The target is a tail fiber protein from Pseudomonadota.

Target sequence: MALNTPFYPYATTNAAGSFSVQSAGYVQGVYQDEPAIRYSLASGTLSPNATGPIWGGMAISESIAPASNYDRTLGGTIVPATAVSNITGFSVFNNAYSMVGSPSSPVPLAGNAGASVAFFRLGCGIRIPVAMDPSLVSLDGSLITTQVSWDFNNQVLQPYDASTPTYSITSQTATFSNGVWTVVVVMAAASPVGGVGDLINISGATNSGTGGNSLVNGNQTVTAFIDNQHFSYQVVAPAGAIGTIAGTQVLNYGTGALPVKILDINAGNSMTVVYNPTTGAATWNRQGYAALIQI

Starting binder: GEPVYNYFEERDGITYKVFELDDYKQLVVYRYGGRWYIEYWYVDDDDDIFGLDEFYYDGADDIDVDVEKEADHDYHVTRTDLS

The two are predicted to dock like this:
């Protein structure tokens, strides 16, 4: 157990003859709960389409494993979640899983396609510490059902935000085969779309076909995914129902309420993850803000 | 300060002095490679160890470390050279 820690901090200082230790706070992404609830631990594999690595205490999306994947890893595929509507669970740290740290990036990451990921699905009742925006300390004393949102860029709890960010669509192109339209979406820039099964919302499209604009707007489910700029959905409609798609088209992403309960808040004494997407490095913030959430 | 519960534990030929601070939080003292290490750990129910901090000392062949609780979540650590 000792000396085999995958999360070992690389200390360089000599110990003073005496010093103090502050032990308050949580460690992001570790889980401690009743044995019966811990049996809900699930595993999956990092998708080759993931937009970044997985660390503990992160919102994730689980997709059904591709039918062509006949190897011994029959679990679902995992990506970082990109919107409240596609969160299926939260990742956790677990030493039995393919998570790797280094001197310049000491937080263990599942960073390679096919790496094993440990997580719990929404609704299982597990309690997990997650990082939070410091402004949330104002929730102290509120009901545990108080609404909060998730910051998908920083992977932390944030104040409730009902806003609906929009992302410009360059084109939608529909093709018909056997009663089904496949609509290919090309985004103007990177979007929050993370993979097959994502629920997306489109507005502003016009359709010259007989089925009208509603066929190419509103809620749609991603059925094929190349990357966060190139994906498709399907519409069941007769031949001729979809024609030329035009208009000022956008993808709408509601941040909405995160479907969790806030059980406890720790201000400034927690160990939280700071990820730098430019360098790919993850480090511990030893003075982090964390909340214990129940999913 | 109140003395903190502690014990010795041997793993892979190394003797650890373990102090139980709070739920899942330990301070651990051991010698490896000619150095003394004082490490602060989070240890979960599956015995996964998360190293939160580490100090080292190579100025003595033998040491004693004591930990006293000063207040809730506040501990004072003292190293005494015995060589």
């Amino acid at each position: 157990m000792a000396l085999n820690t995958p999360f070992y901090p690389y200390a360089t200082t000599n110990a003073a003859g005496s010093f103090s230790v502050q032990s308050a706070g949580y460690v992001q992404g570790v889980y401690q709960d009743e044995p019966a609830i811990r049996y809900s631990l699930a595993s999956g594999t990092l998708s080759p389409n993931a937009t970044g690595p997985i660390w503990g205490g992160m919102a994730i999306s689980e997709s059904i494993a591709p039918a062509s994947n006949y190897d011994r890893t029959l679990g679902g595929t995992i990506v970082p979640a990109t919107a409240v509507s596609n969160i299926t669970g939260f990742s956790v740290f677990n030493n039995a899983y393919s998570m790797v740290g280094s001197p310049s990036s000491p937080v263990p990451l599942a960073g390679n396609a096919g790496a094993s990921v440990a997580f719990f699905r929404l609704g299982c009742g597990i309690r997990i510490p997650v990082a939070m925006d410091p402004s949330l300390v104002s929730l102290d004393g509120s009901l545990i059902t108080t609404q909060v949102s998730w910051d998908f860029n920083n992977q932390v709890l944030q104040p409730y935000d009902a806003s609906t960010p929009t992302y410009s669509i360059t084109s939608q192109t529909a093709t018909f085969s056997n009663g089904v339209w496949t609509v290919v979406v090309v985004m103007a820039a990177a979007s929050p779309v993370g993979g097959v099964g994502d629920l997306i919302n489109i507005s502003g499209a016009t359709n010259s076909g007989t089925g009208g604009n509603s066929l190419v707007n509103g809620n749609q489910t991603v059925t094929a995914f190349i990357d966060n700029q190139h994906f498709s959905y399907q519409v069941v409609a007769p031949a001729g129902a979809i024609g030329t798609i035009a208009g000022t088209q956008v993808l709408n992403y509601g941040t909405g309420a995160l479907p969790v309960k806030i059980l406890d808040i720790n201000a400034g004494n927690s160990m939280t993850v700071v990820y730098n997407p430019t360098t790919g490095a993850a480090t511990w913030n030893r003075q982090g803000y964390a909340a214990l959430i129940q999913i | 300060g109140e003395p903190v519960y502690n014990y010795f534990e041997e793993r892979d030929g190394i003797t650890y002095k373990v102090f139980e601070l709070d739920d899942y939080k330990q301070l651990v003292v051991y010698r490896y490679g000619g150095r003394w290490y004082i490490e602060y750990w989070y240890v979960d129910d599956d015995d996964d160890i998360f190293g939160l901090d580490e100090f080292y000392y190579d100025g003595a062949d033998d040491i004693d470390v004591d930990v006293e609780k000063e207040a809730d979540h506040d501990y004072h650590v003292t190293r005494t050279d015995l060589s």

Every structure and binding outcome below is a computational prediction, not a measurement.

## Variant 1: F55W

With F55W, the binder is predicted to bind the target more avidly. Phe55, on the binder's fifth strand, rests against target Ala15 and Phe19. Tryptophan keeps those partners and also reaches target Thr13 and Val21, so the larger ring probably fills this mostly nonpolar patch better. Next door, binder Glu54 gains backbone hydrogen bonds with target Ala11 and Thr13. This variant becomes the incumbent, the design to beat.

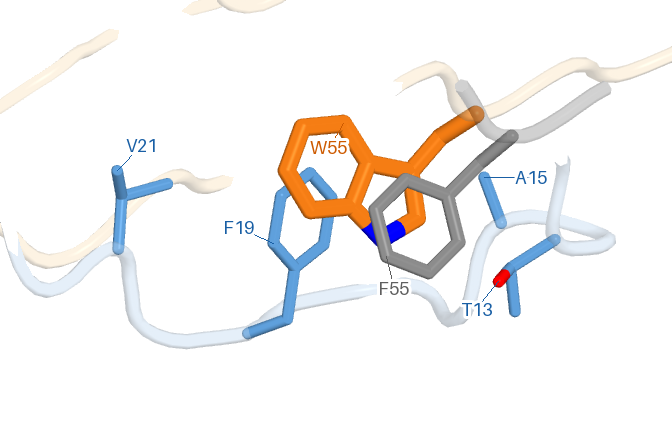
F55W beside target Thr13, Ala15, Phe19 and Val21, with the old side chain gray, the new one orange and target residues blue. These views use one predicted model apiece and draw its polar contacts as dashes; the text counts only contacts that most of the models share.

## Variant 2: K25H+E54S

Predicted binding under K25H+E54S is impaired. Lys25, on the binder's third strand, hydrogen-bonds to the backbone of target Ser23 and Gly25, and the shorter histidine misses Gly25. Serine at binder position 54 touches target Ala11 but gives up glutamate's hydrogen bonds and its packing against target Pro9 and Thr12. Either replacement could be responsible, and neither is kept.

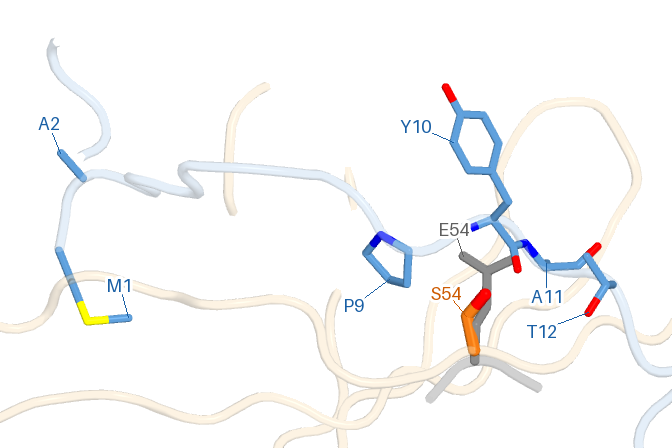
E54S with target Met1, Ala2 and Pro9 through Thr12.

## Variant 3: K25L+W55T

The K25L+W55T variant's modelled grip is looser than the incumbent's. Binder Leu25 still lies against target Ser23, but its hydrocarbon side chain cannot donate hydrogen bonds. Binder Thr55 leaves the patch that tryptophan covered and meets target Phe7 instead. The pose shifts too, which makes the effects hard to separate. The incumbent stays.

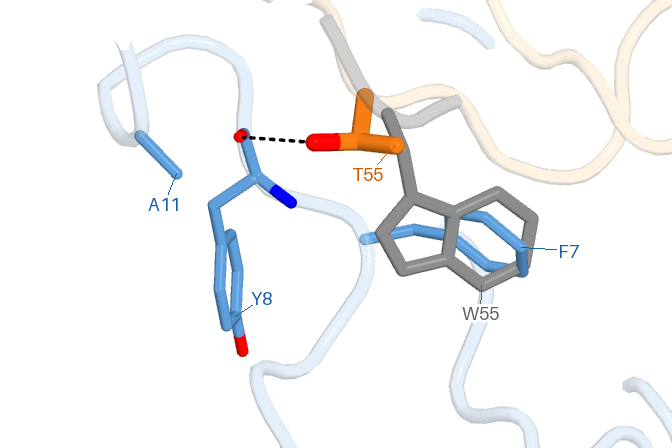
W55T near target Phe7, Tyr8 and Ala11, with the old binder laid onto the new pose.

## Variant 4: H73I+V77E

With H73I+V77E included, the binder is expected to fall far short of the incumbent. Binder His73, in a loop, and Val77, on the seventh strand, pair backbone to backbone with target Ser23 and Phe19 respectively. The variant cannot be placed reliably on the target, so its contacts are unknown. Putting a charge where valine touched the Phe19 ring is plausibly costly, though H73I may contribute. Both are dropped.

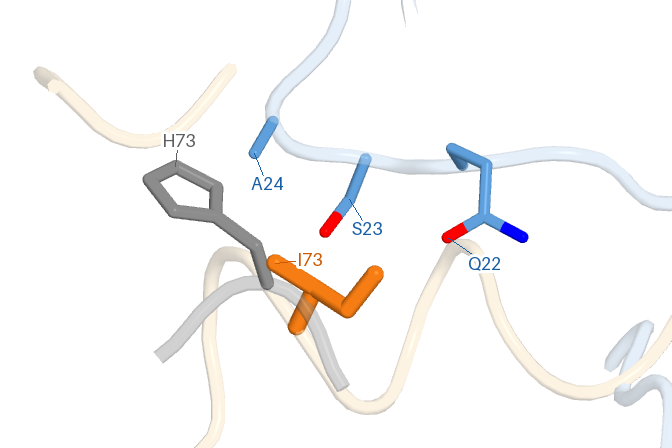
H73I with target Gln22, Ser23 and Ala24.

## Variant 5: K25M

With K25M, the prediction is that the binder holds the target less avidly. Methionine is long and flexible like lysine but lacks the charged amino group. It settles against target Ala24, and the hydrogen bonds to the backbone of target Ser23 and Gly25 disappear. Since this replacement comes alone, it suggests that lysine's polar tip matters more than its length. Lysine stays.

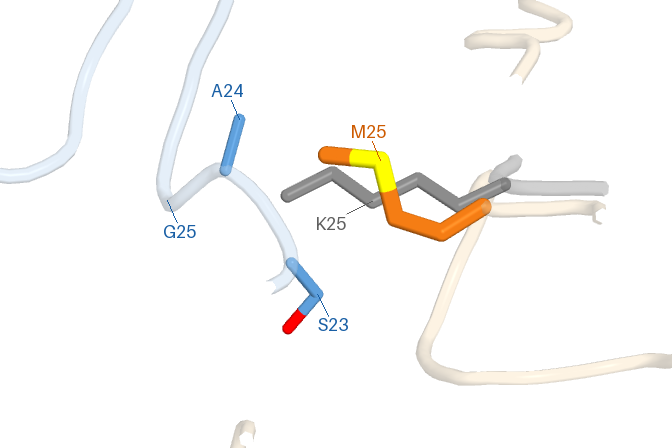
K25M beside target Ser23, Ala24 and Gly25.

## Variant 6: D48N+Y56L

Computed binding under D48N+Y56L is improved. On the binder's fifth strand, neutral Asn48 keeps aspartate's hydrogen bond to the target Asn95 backbone and adds contact with target Asn94. Binder Leu56 lies against target Ala11, where tyrosine covered Thr12 through Asn14. The strand's backbone pairing also rearranges, and binder Ile49 gains a hydrogen bond to target Asn95. The credit cannot be divided, and both replacements enter the incumbent.

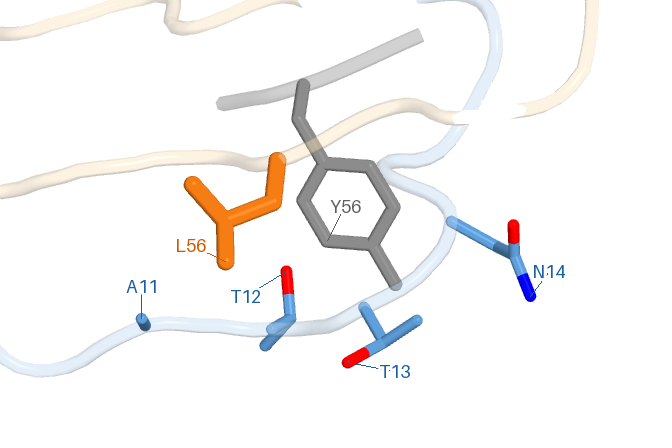
Y56L alongside target Ala11, Thr12, Thr13 and Asn14.

## Variant 7: K25M+D74K

The K25M+D74K variant's predicted grip is looser than before. Binder Met25 again trades lysine's hydrogen bonds for contact with target Ala24. On the seventh strand, binder Asp74 had a hydrogen bond to target Gln22, whereas Lys74 only grazes target Ser20 and Val21. K25M was already unfavorable alone, so the effect of D74K is unclear. Neither is carried forward.

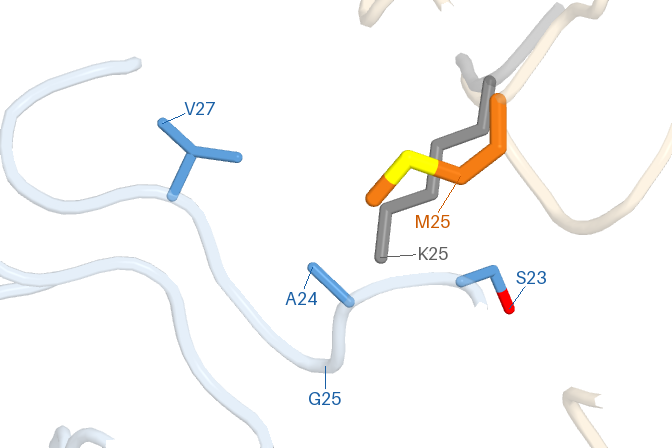
K25M with target Ser23, Ala24, Gly25 and Val27.

## Variant 8: L27G+D46E

As long as it carries L27G+D46E, the binder is expected to trail the incumbent by a wide margin. No dependable binding arrangement emerges. In the incumbent, binder loop residue Asp46 hydrogen-bonds to target Tyr31 and forms a salt bridge with target Arg38, a geometry that the longer glutamate might upset. Binder Leu27 hardly reaches the target, but glycine in its strand could destabilize the binder's sheet. The incumbent stands.

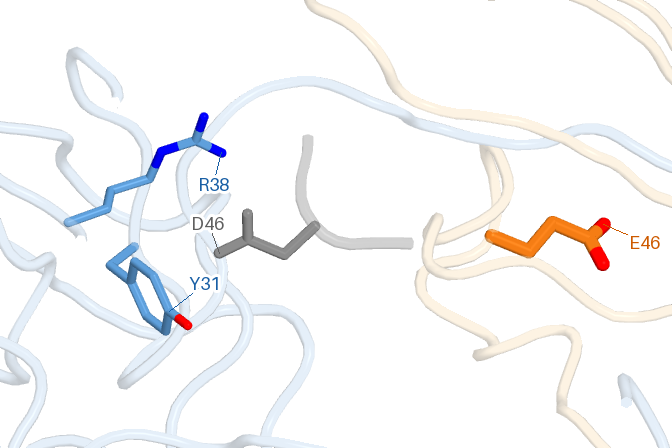
D46E near target Tyr31 and Arg38, with the variant laid onto the earlier design's pose.

## Variant 9: K25H

With K25H alone, the binder is predicted to bind far less avidly. Histidine retains the hydrogen bond to target Ser23 but again loses the one to target Gly25, probably because a short, mostly neutral ring cannot bridge these backbone groups as lysine does. The contacts do not clearly explain why the penalty exceeds that of K25H+E54S, which was made on an earlier incumbent. Binder Lys25 is retained.

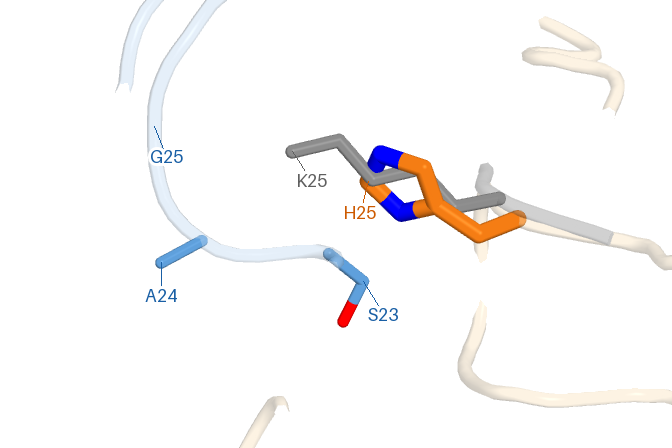
K25H beside target Ser23, Ala24 and Gly25.

## Variant 10: I38V+G51F

Modelled binding under I38V+G51F is roughly preserved. On the fourth strand, binder Val38 touches target Phe19 as isoleucine did. Binder Gly51 only brushed target Phe7, while phenylalanine lies against target Tyr8 and Pro9. Losses elsewhere, including the hydrogen bond from binder Leu52's backbone to target Arg286, may offset that added packing. The incumbent is unchanged.

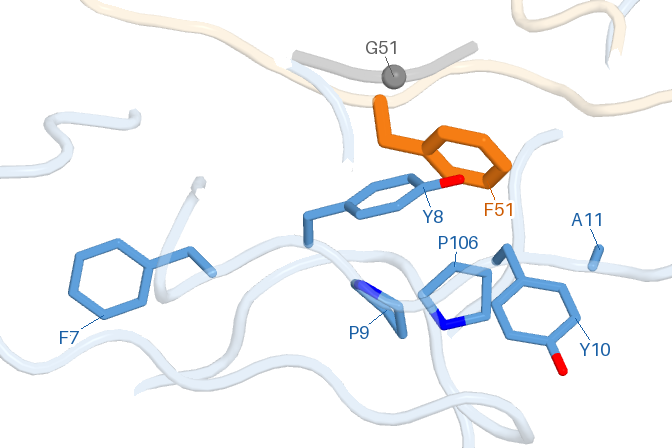
G51F with target Phe7 through Ala11 and Pro106.

## Variant 11: N48D+Y57R

The N48D+Y57R variant's computed grip is looser than the incumbent's. Binder Asp48 still touches target Asn95 but lacks asparagine's hydrogen bond to it. Binder Tyr57 rested on target Asn14, which arginine scarcely reaches. Aspartate did make that hydrogen bond in earlier designs, so the reversion cannot simply be blamed. Both replacements are set aside.

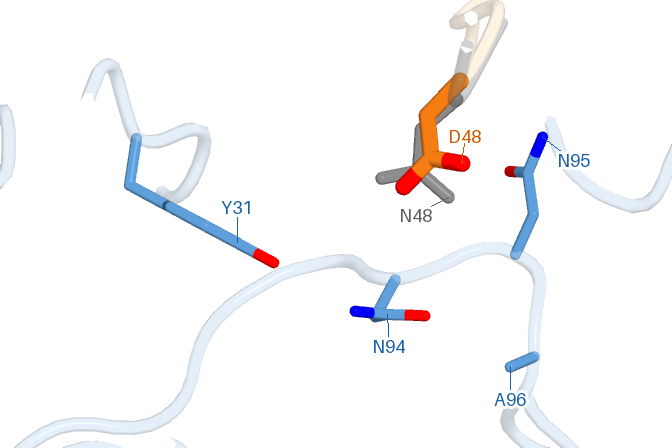
N48D among target Tyr31, Asn94, Asn95 and Ala96.

## Variant 12: I14V+E54K

With I14V+E54K included, the binder is expected to underperform the incumbent. Binder position 14, on the second strand, has little contact with the target either way. At binder position 54, lysine reverses the charge and touches target Tyr8 and Ala11, losing glutamate's contact with target Pro9 and backbone pairing with Tyr10. That makes E54K the likelier cause, though it is not isolated. Neither is kept.

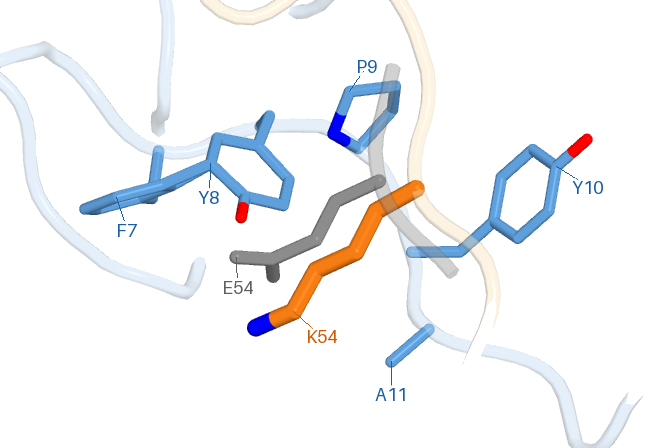
E54K alongside target Phe7 through Ala11.

## Variant 13: L52Q+R79N

With L52Q+R79N, the binder is predicted to bind much less avidly, and its placement on the target becomes too uncertain to interpret. In the incumbent, binder Leu52 sits against target Val27 and Met271, a greasy site that probably suits a polar amide poorly. Binder Arg79 hydrogen-bonds to the backbone of target Ala15, which asparagine may be too short to reach. The incumbent remains.

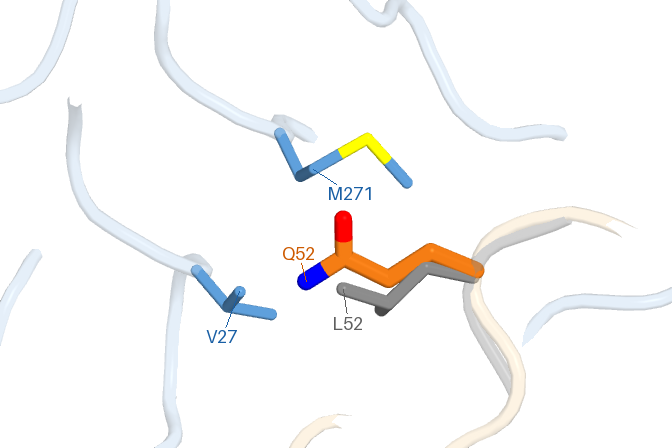
L52Q with target Val27 and Met271.

## Variant 14: G51V+D53E

Predicted binding under G51V+D53E is improved. Binder Val51 meets target Met1 and Pro9 where glycine offered almost nothing, and valine generally suits a strand better. Binder Glu53 keeps aspartate's salt bridge to target Arg286 and adds contact with target Ala11. Between them, binder Leu52 now pairs with the backbone of target Tyr10. The replacements may together seat the fifth strand better, and both join the incumbent.

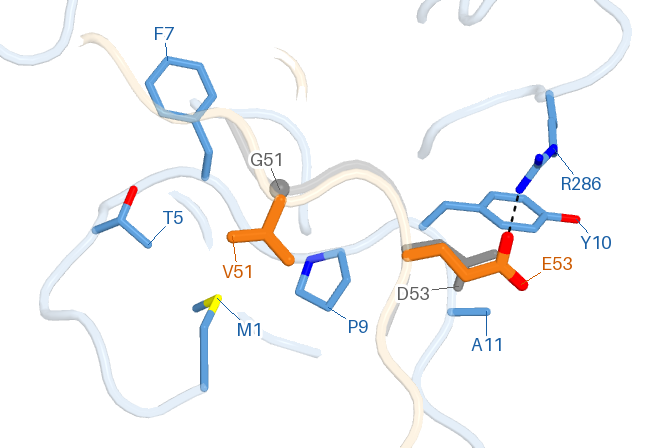
G51V+D53E with target residues including Met1, Pro9, Tyr10, Ala11 and Arg286.

## Variant 15: F50W

The F50W variant's modelled grip is looser than before. Binder Phe50 nestles among target Phe7, Val30 and Phe93, and tryptophan touches the same residues, so the contacts do not explain the decline. Perhaps phenylalanine already fills this site and the bulkier indole fits awkwardly. Phenylalanine stays.

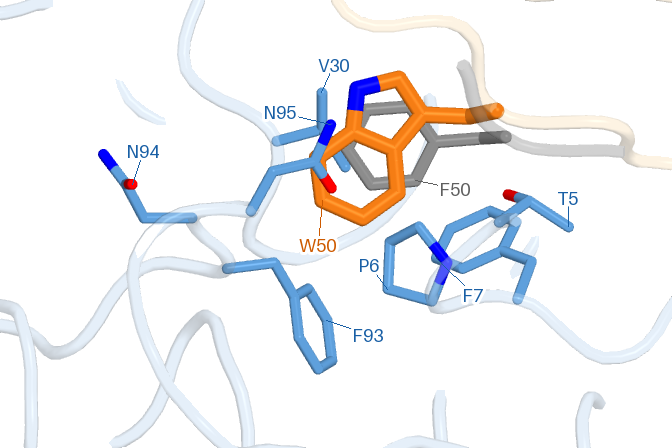
F50W with target residues including Phe7, Val30 and Phe93.

## Variant 16: E54Y+L56G

As long as E54Y+L56G is present, the binder is expected to lag behind the incumbent. Binder Tyr54 lies against target Tyr8 and Pro9 but loses Glu54's hydrogen bonds to target Met1 and Ala11 through Thr13. Binder Gly56 gives up leucine's contact with target Thr12 and backbone pairing with Thr13 and Ala15. This stretch of strand appears to loosen from the target, and neither replacement is adopted.

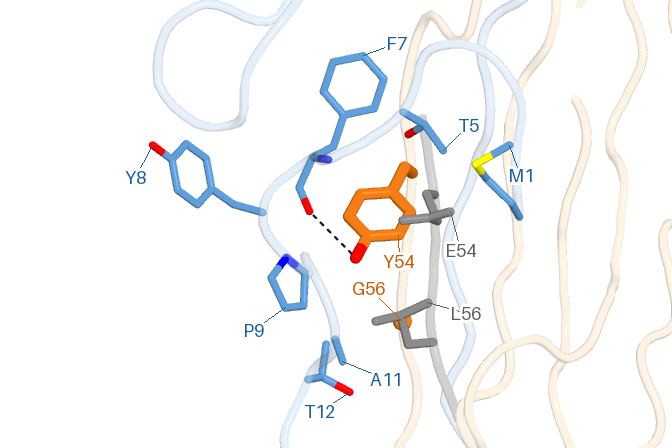
E54Y+L56G with target residues including Met1, Tyr8, Pro9, Ala11 and Thr12.

## Variant 17: D22L+I38W

With D22L+I38W, the binder is computed to bind far less avidly. Binder Asp22, on the second strand, hydrogen-bonds to target Ser23 through its side chain, while leucine can do so only through its backbone. Binder Trp38 keeps isoleucine's contact with target Phe19 and adds Ala15, but binder Trp55 already occupies that patch. Crowding is a plausible explanation, though the contacts do not settle it. Both are dropped.

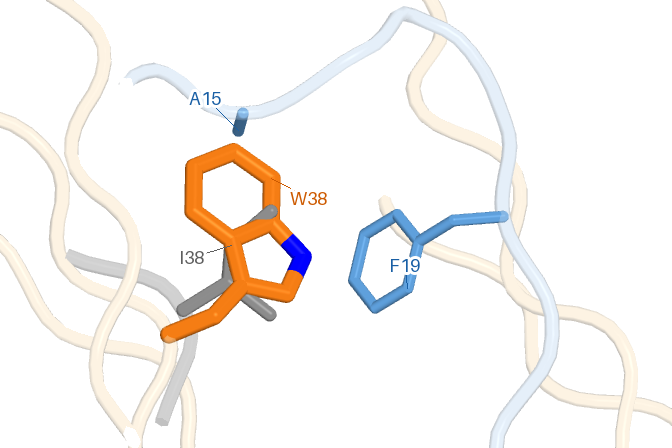
I38W beside target Ala15 and Phe19.

## What the predictions favor

The best design overall carries D48N+G51V+D53E+F55W+Y56L. It is predicted to bind far better than the start, with a confidently modelled interface.

Final binder: GEPVYNYFEERDGITYKVFELDDYKQLVVYRYGGRWYIEYWYVDDDDNIFVLEEWLYDGADDIDVDVEKEADHDYHVTRTDLS

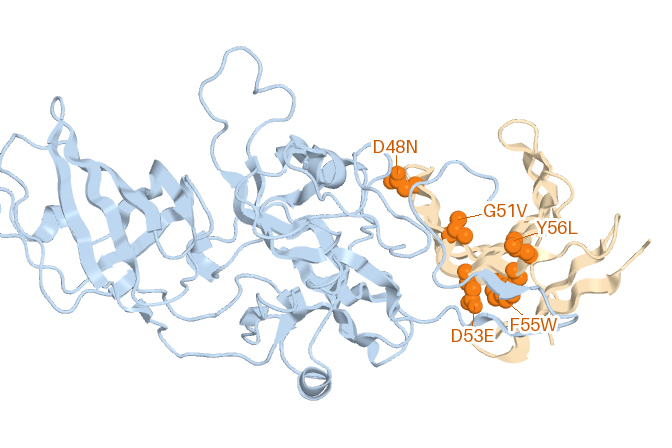
The whole final complex, with the target pale blue, the binder pale orange and side chains that differ from the start as orange spheres.

The predictions favor a binder that pairs its strands with the target's N-terminal stretch. Binder positions 52, 54 and 56 follow target Tyr10 to Ala15, while positions 73, 75, 77 and 79 follow target Gly17 to Ser23.

Nonpolar side chains do best when sized to their sites: tryptophan at binder position 55 against target Phe19 and Val21, but phenylalanine at 50. The favored binder also has aliphatic residues at 38, 51, 52, 56 and 77, though the evidence for these comes from paired replacements.

Among the binder's polar residues, Lys25 has the clearest support, bridging the backbone of target Ser23 and Gly25. The best design also places Asp22 at target Ser23, Asn48 at target Asn95 and Glu54 at target Thr12, with Asp46 and Glu53 opposite target Arg38 and Arg286.

The predictions argue against replacing binder Lys25 or enlarging Phe50. More tentatively, they disfavor new glycines in the strands, polar residues at 52 or 77, and a bulky ring at 38 alongside Trp55.